Scientist: The site on the cadherin domain of human Cadherin-15 mixes positively charged arginines with histidines, prolines and polar strands. How can an antibody Fv cover such a surface and make up for the water it displaces?

The target is: VLAPPPPGSLCSEPHQGPGLLLGATDEDLPPHGAPFHFQLSPRLPELGRNWSLSQVNVSHARLRPRHQVPEGLHRLSLLLRDSGQPPQQREQPLNVTVCRCGKDGVCLP

The starting Fv is: VH: QVQLVQSGAEVKKPGASVKVSCKASGYTAIFSISHWVRQAPGQGLEWMGYIDLDDGKTKYNEKFKGKATMTSDTSASTAYMELSSLRSDDTAVYYCARQENYFNPLDYWGQGTTVTVSS VL: DIVMTQSPSTLSASVGDRVTITCKASQSIKIDLAWYQQKPGKAPKLLIRDASYLESGVPSRFSGSGSGTEFTLTISSLQPDDFATYFCQQYYDYPWTFGQGTKLEIK

The predicted pose of the binder on its target:
């Protein structure tokens, strides 16, 4: 079962900060764990207009905006899959707070 | 770490059909959306359509409706494209390529399958 | 259909040169523009997505810019490995369309 990330913040500008690191763990016995695959939910295809999700390692992915997105709360949905046989998957809601950032990539108050 | 492996080259006579396969490996057997792109000899790239392996939804470039039929076997992480009623101008390299999610570009491509139609 | 027009069709250049390839869309595609590199006998390779976002593993001498209808791929200092054909492609609306390609040749 994938653990939801803690509520996190993202900079409104797409290249201004590191993005949001998402992690997964699998409660199933090996080899049903890593590698995990993260995907913006295909059932909400419009998410891809604003968001990009890329794999960082076998258990992590990084979420970033594709372009400037409005400040505030954004409700996303992810599809998460493991490497089991058969692979298990689930839809996982994800709430992301978008902020305006300073030069250091840190949210302004 | 995603690989797309396509079936081998085909030589066909006019009027025949051909079915090209595209199997994903190197990730959790997730092959979300498979696109097909053709390249005639010495020519550019031409988008043919896609199949979404999650629900079987397809979209075809109007130019290829009736020519191409896209199907999939989601449990095998494999997409297929069948070309019917082959003509000499169907001679081309046919690529499959992955779209991870809608509004994403094609980040991984198969090696291509050369289909030669000769009379 | 959204027509993608690349210029130039062929570009001759030397190692070390800075080169620029332009891609124009017949209507706004916002930032939904990709650049691909294709070498003879090989599949295209994605270089840039979202007009300007460099894919992992792509050398930093490649850059992209633009939005709306006009886009540019720049290679700041050509290397021998860069001689190839480059395609732009819009993924804003169906049918997806590619530019006709720019062949980058050694001078």
């Amino acid at each position: 079962v994938l653990a939801p990330p803690p509520p996190g913040s993202l900079c409104s500008e797409p290249h201004q900060g590191p993005g949001l690191l998402l992690g997964a763990t699998d409660e199933d016995l090996p080899p049903h764990g890593a590698p995990f695959h993260f995907q913006l939910s295909p059932r909400l295809p419009e998410l891809g207009r604003n968001w990009s999700l890329s794999q960082v390692n076998v258990s992590h992915a990084r979420l970033r905006p594709r372009h400037q997105v409005p400040e505030g709360l954004h409700r996303l949905s992810l599809l998460l899959r493991d490497s089991g046989q058969p692979p298990q998957q689930r839809e996982q809601p994800l709430n992301v707070t978008v902020c305006r950032c300073g030069k250091d990539g840190v949210c302004l108050p | 770490q995603v690989q797309l492996v396509q079936s081998g080259a085909e030589v066909k006579k006019p009027g025949a059909s051909v079915k090209v396969s595209c199997k994903a490996s190197g990730y959790t057997a997730i092959f979300s959306i498979s696109h097909w792109v053709r390249q005639a000899p010495g020519q550019g790239l031409e988008w043919m359509g896609y199949i979404d392996l999650d629900d079987g939804k397809t979209k075809y470039n109007e130019k290829f409706k009736g020519k191409a039929t896209m199907t999939s076997d989601t449990s095998a992480s494999t997409a297929y494209m069948e070309l019917s009623s082959l003509r000499s101008d169907d001679t081309a390299v046919y690529y499959c390529a992955r779209q991870e999610n809608y509004f994403n570009p094609l980040d991984y491509w198969g090696q291509g399958t050369t289909v030669t139609v000769s009379s | 259909d959204i027509v993608m027009t690349q210029s130039p069709s062929t570009l001759s250049a030397s190692v070390g040169d800075r080169v620029t390839i332009t891609c124009k869309a017949s209507q706004s595609i916002k930032i939904d523009l990709a650049w691909y590199q294709q070498k003879p006998g090989k599949a295209p390779k994605l270089l840039i997505r979202d007009a300007s976002y460099l894919e992992s593993g792509v050398p930093s001498r490649f850059s992209g810019s633009g939005s709306g209808t006009e886009f540019t791929l720049t290679i700041s200092s050509l290397q021998p490995d860069d001689f190839a054909t480059y395609f732009c492609q819009q993924y804003y609306d169906y049918p997806w369309t590619f530019g006709q390609g720019t062949k980058l040749e050694i001078k």

Colleague: We can compare variants, each made from the running best. Every structure is computed, and every effect is judged from a model's assessment of the interface, with nothing measured in a lab. Numbering runs sequentially along each chain, not by an antibody scheme.

Scientist: What about heavy-chain S32T, in CDR-H1?

Colleague: Ser32 only grazes target Arg81, and the edit is expected to make little difference. Threonine has no lasting target contact, and a salt bridge between light-chain Asp32 and target Arg49 disappears at no evident cost. The start remains the running best.

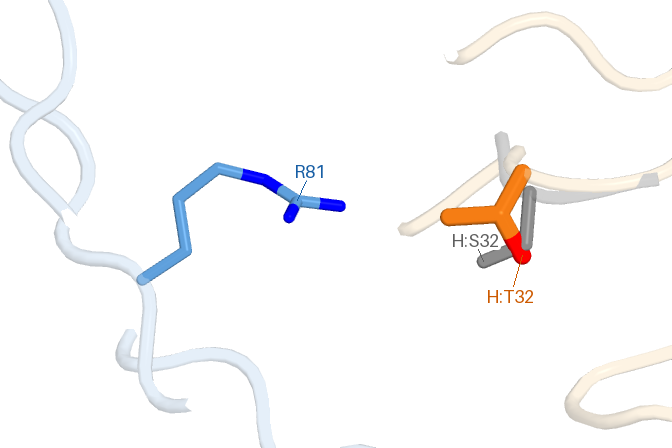
Heavy-chain S32T near target Arg81, with the old binder laid onto the new pose, the old side chain gray, the new one orange and target residues blue. Here and below, any dashes link polar atoms that lie close in one sampled model; the description keeps to bonds found in a majority of the models.

Scientist: And heavy-chain T28H, where threonine brushes target His37?

Colleague: It comes out about level and is not kept. The histidine rests against target His37, and heavy-chain Asn101 picks up target Gln39, so added contacts need not mean a better design.

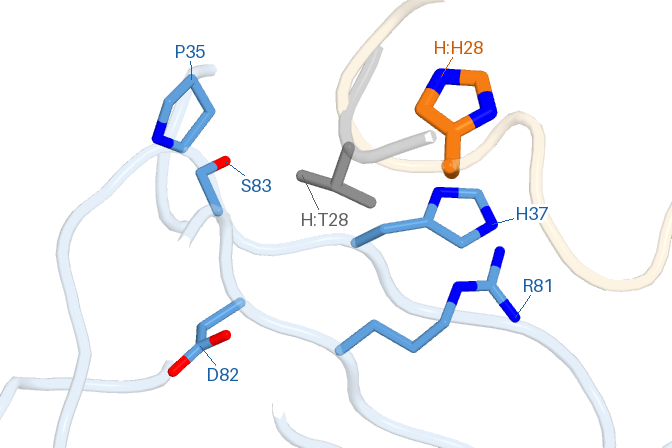
Heavy-chain T28H with target Pro35, His37 and Arg81.

Scientist: Heavy-chain Ile30 also skims target His37. What does I30Y do?

Colleague: No net change is expected, so isoleucine stays. Tyrosine lies against target Leu79 and Gln89 and hydrogen-bonds to the latter, but the pose shifts and heavy-chain Asp54 loses its salt bridge to target Arg81. Gain and loss may cancel.

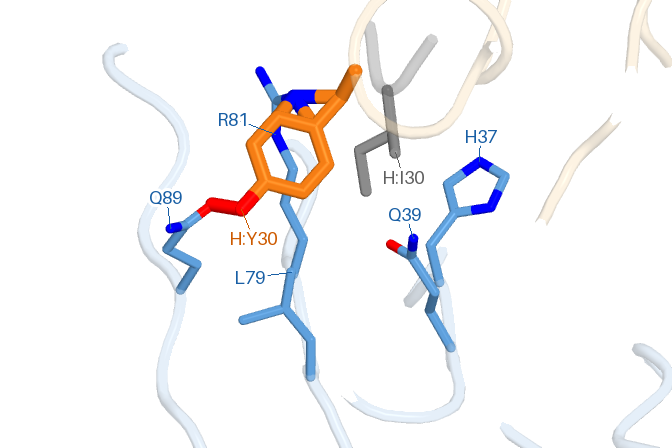
Heavy-chain I30Y with target His37, Leu79, Arg81 and Gln89.

Scientist: In CDR-H3, heavy-chain Phe103 sits against target Gly48 and Arg49, in a helix. How does F103Y fare?

Colleague: It is expected to help, and this variant becomes the running best. The ring keeps both contacts and the residue adds a hydrogen bond to target Arg49. The hydroxyl probably supplies a polar partner without sacrificing packing.

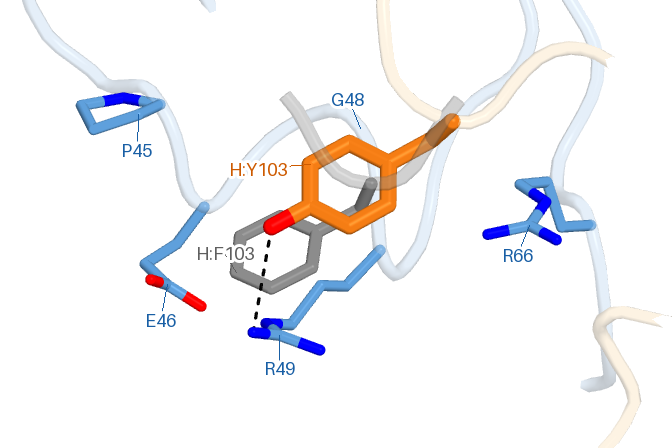
Heavy-chain F103Y with target Gly48 and Arg49.

Scientist: What about light-chain D32Q, in CDR-L1?

Colleague: Asp32 forms a salt bridge with target Arg66. The edit is expected to hurt badly and is dropped. The variant cannot be placed reliably on the target, so its contacts are unknown, but neutral glutamine presumably cannot replace the charge pairing.

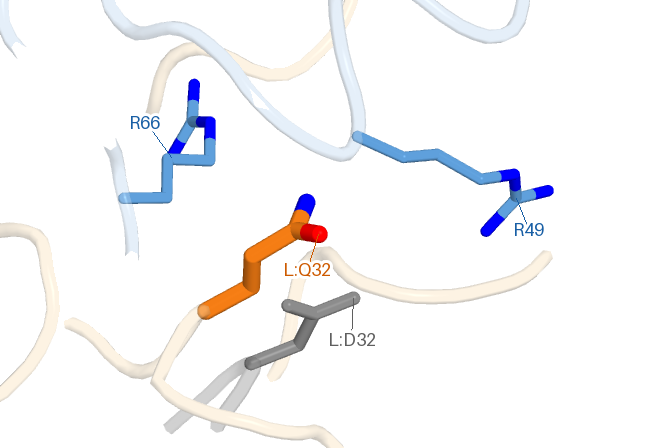
Light-chain D32Q with target Arg49 and Arg66.

Scientist: Light-chain Ser52, in CDR-L2, hydrogen-bonds to target His15. What happens with S52G?

Colleague: A large loss is expected, so serine stays. Glycine hardly reaches His15, although light-chain Asp50 gains a backbone hydrogen bond to it. Heavy-chain Tyr27, Asp54 and Glu100 lose contacts with target Asn57, Arg81 and Ser54, respectively. Removing the hydroxyl and loosening the loop may unsettle the wider interface.

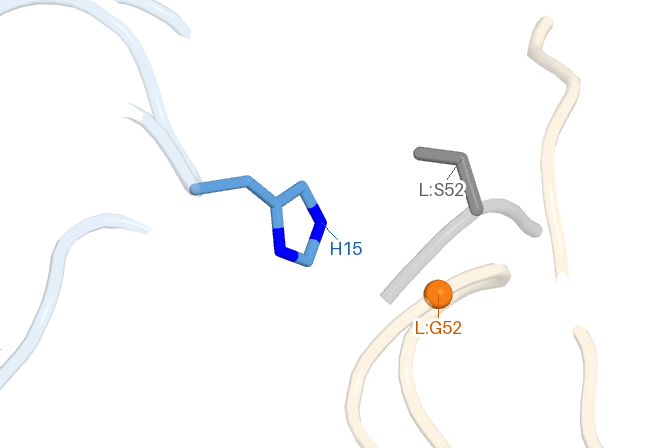
Light-chain S52G with target His15.

Scientist: And light-chain I31M, in CDR-L1?

Colleague: Ile31 nestles against Arg66 and His67 in a target loop. Methionine is expected to hurt and is not kept. It retains only His67, which suggests that branched isoleucine fills this spot better than a flexible, unbranched chain.

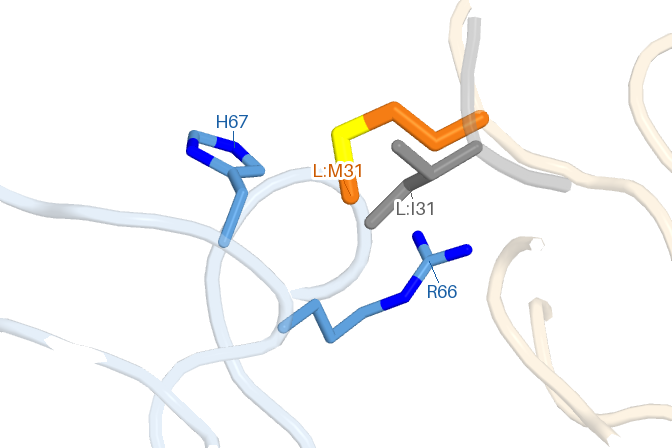
Light-chain I31M with target Arg66 and His67.

Scientist: Heavy-chain Phe31, in CDR-H1, leans on target His37 and Arg81. What about F31E?

Colleague: That is expected to hurt severely, and phenylalanine stays. No dependable pose emerges. Glutamate could in principle pair with arginine, but this patch probably needs a broad ring against the flat histidine and arginine groups.

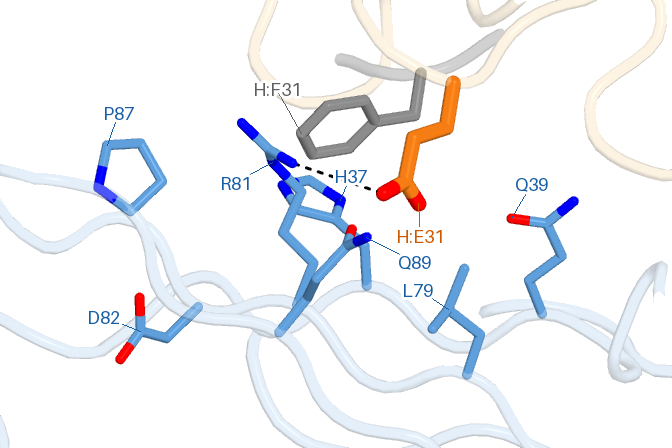
Heavy-chain F31E with target His37, Arg81 and Pro87.

Scientist: How does heavy-chain Y27D fare in the same loop?

Colleague: Tyr27 spans target Pro35, Gln55, Asn57 and Val58. The edit is expected to hurt greatly and is set aside. Aspartate just brushes Val58, the pose moves, and heavy-chain Phe31 comes off target His37 and Arg81. The large ring likely anchors the whole loop.

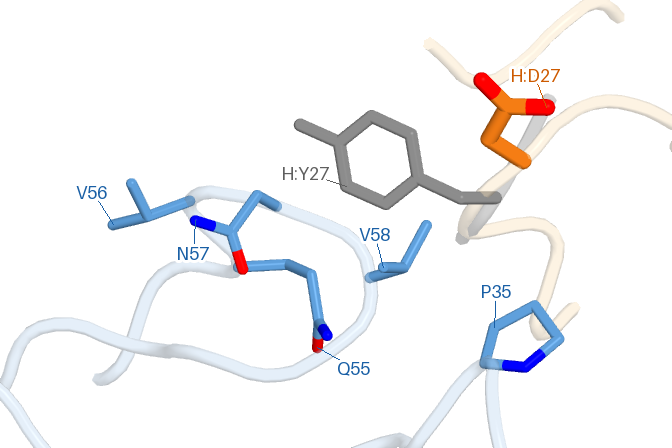
Heavy-chain Y27D with target Pro35, Gln55, Asn57 and Val58.

Scientist: In the running best, light-chain Tyr53 of CDR-L2 rests on target Arg64. What does Y53F do?

Colleague: Removing the hydroxyl is expected to help, and the edit joins heavy-chain F103Y in the running best. Phenylalanine keeps Arg64 and also contacts target Pro14 and His15. A nonpolar ring may settle more easily there, with no hydroxyl to strip of water.

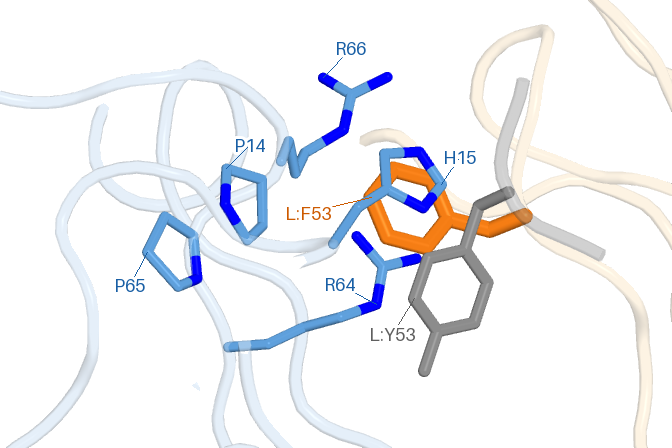
Light-chain Y53F with target Pro14, His15 and Arg64.

Scientist: And heavy-chain I30L?

Colleague: Ile30 now has no persistent target contact. The swap is expected to be neutral and is not carried forward. Leucine finds no partner either, consistent with a tolerant position at the edge of the interface.

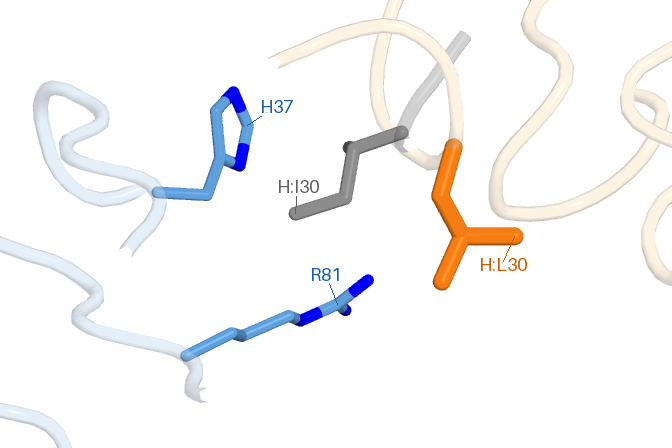
Heavy-chain I30L with target His37 and Arg81.

Scientist: Light-chain Arg49, in the framework, lightly touches target Ser54 and Arg64. What about R49S?

Colleague: Serine is expected to hurt a great deal, so arginine stays. The new residue only grazes target Arg64, and light-chain Phe53 loses target Pro14. Removing a positive charge near another might seem favorable, and the direct contacts do not explain the loss. Perhaps the arginine supports the neighboring loop.

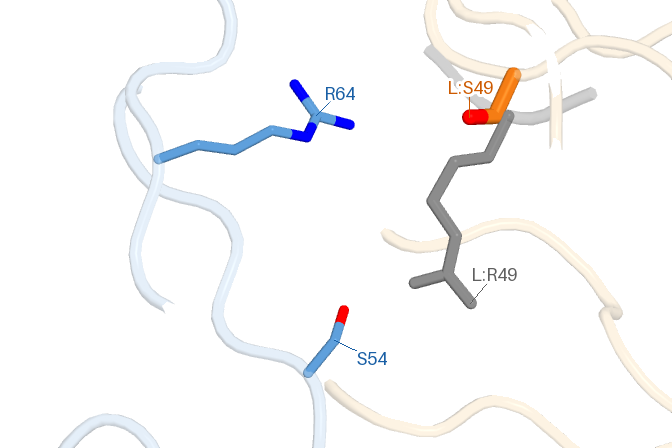
Light-chain R49S with target Ser54 and Arg64.

Scientist: What happens with heavy-chain Y102F, in CDR-H3?

Colleague: Tyr102 lies against target Pro42. The edit is expected neither to help nor to hurt, and tyrosine is retained. Phenylalanine makes no consistent target contact, so the proline contact probably contributes little.

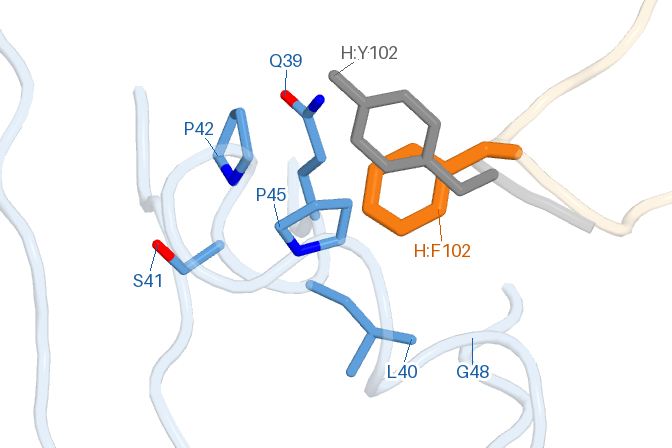
Heavy-chain Y102F with target Ser41, Pro42 and Pro45.

Scientist: Beside it, heavy-chain Asn101 contacts target Gln39. How does N101Q fare?

Colleague: The longer amide is expected to help and enters the running best. Glutamine keeps Gln39 and hydrogen-bonds to the backbone of target Phe38, Leu40 and Leu53, all in strands. One extra methylene apparently brings those backbone groups within reach.

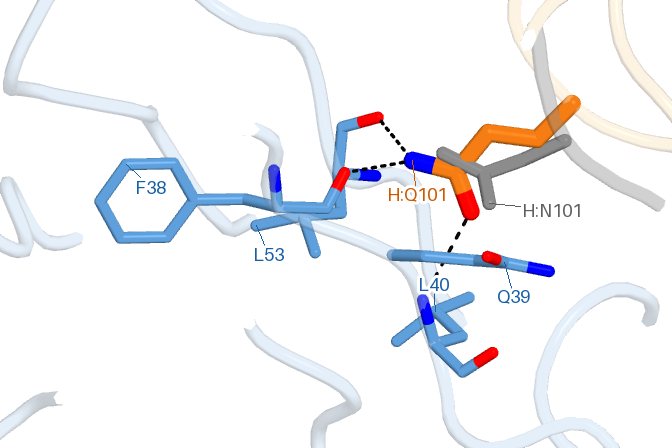
Heavy-chain N101Q with target Phe38, Gln39, Leu40 and Leu53.

Scientist: And heavy-chain Q101Y, which puts a ring where that glutamine meets the strands?

Colleague: It is expected to hurt sharply, so glutamine stays. There is no trustworthy pose to inspect. Tyrosine is probably too bulky, and it cannot reproduce the amide's arrangement of hydrogen-bond donor and acceptor.

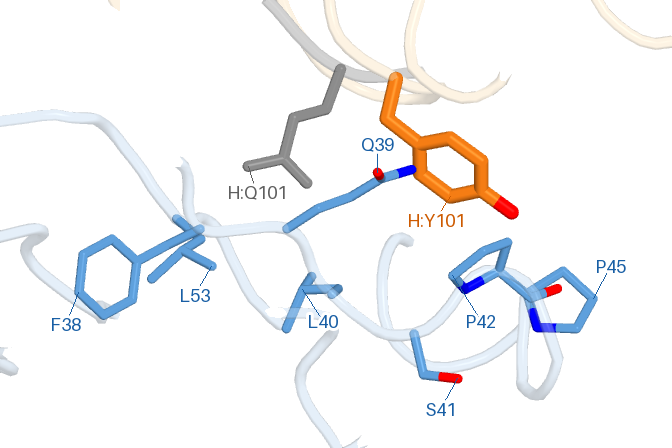
Heavy-chain Q101Y with target Phe38, Gln39, Leu40 and Leu53.

Scientist: What about light-chain F53E, where the ring meets target Pro14, His15 and Arg64?

Colleague: Glutamate is expected to hurt heavily and is not kept. It hydrogen-bonds to His15 but loses the ring's packing, and the pose shifts. Heavy-chain Tyr103 gains hydrogen bonds to target Glu46 and Arg49, and light-chain Tyr92 a backbone one to that arginine. However, heavy-chain Tyr27 loses target Gln55, and heavy-chain Phe31 loses target His37 and Pro87. The new bonds seem unable to repay the lost packing.

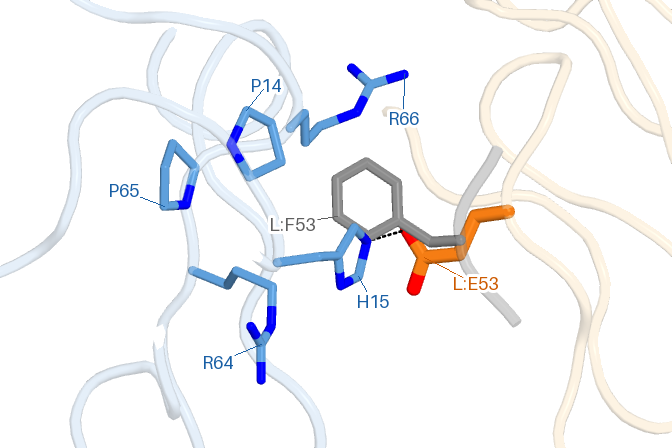
Light-chain F53E with target Pro14, His15 and Arg64.

Scientist: Which variant is best overall?

Colleague: The one with heavy-chain N101Q+F103Y and light-chain Y53F. Together these edits are expected to help greatly relative to the start, and the interface is predicted with confidence.

Its sequence is: VH: QVQLVQSGAEVKKPGASVKVSCKASGYTAIFSISHWVRQAPGQGLEWMGYIDLDDGKTKYNEKFKGKATMTSDTSASTAYMELSSLRSDDTAVYYCARQEQYYNPLDYWGQGTTVTVSS VL: DIVMTQSPSTLSASVGDRVTITCKASQSIKIDLAWYQQKPGKAPKLLIRDASFLESGVPSRFSGSGSGTEFTLTISSLQPDDFATYFCQQYYDYPWTFGQGTKLEIK

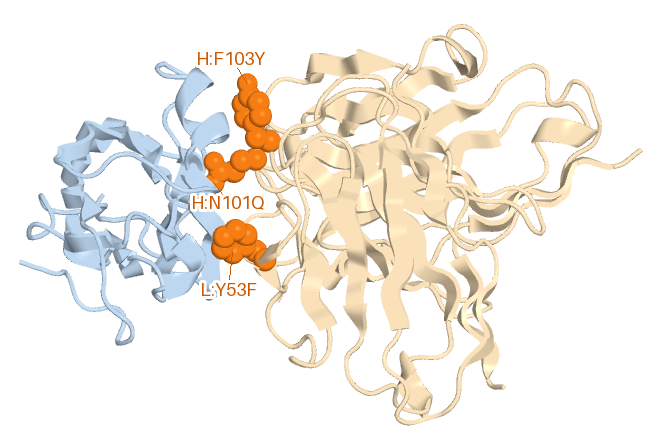
The whole final complex, with the target pale blue, the binder pale orange and the side chains that differ from the start as orange spheres.

Scientist: So what does this target want from a binder?

Colleague: The predictions favor aromatic rings at heavy-chain 27, across target Pro35, Gln55, Asn57 and Val58, and at heavy-chain 31, against target His37, Arg81 and Pro87. Hydroxyls depend on the setting. Light-chain 53 prefers phenylalanine, while heavy-chain 103 prefers tyrosine, although its hydrogen bond to target Arg49 is absent from the final model, leaving that explanation tentative.

They also favor acids facing the target's arginines: light-chain Asp32 with Arg66, light-chain Asp50 with Arg64 and Arg66, and heavy-chain Asp54 with Arg81, though only Asp32 is tested by an edit. Heavy-chain 101 suits an amide long enough to reach the strand backbone, next to heavy-chain Glu100, which bonds to the backbone of target Gln55. The light chain does best with branched Ile31, hydrogen-bonding Ser52 and framework Arg49.

Heavy-chain 28, 30, 32 and 102 tolerate the edits tried, without gain. The predictions argue against trading packed rings for acids, even beside arginine, against neutralizing light-chain Asp32 or putting a ring at heavy-chain 101, and against trimming light-chain Ser52 or Arg49, however modest their contacts look.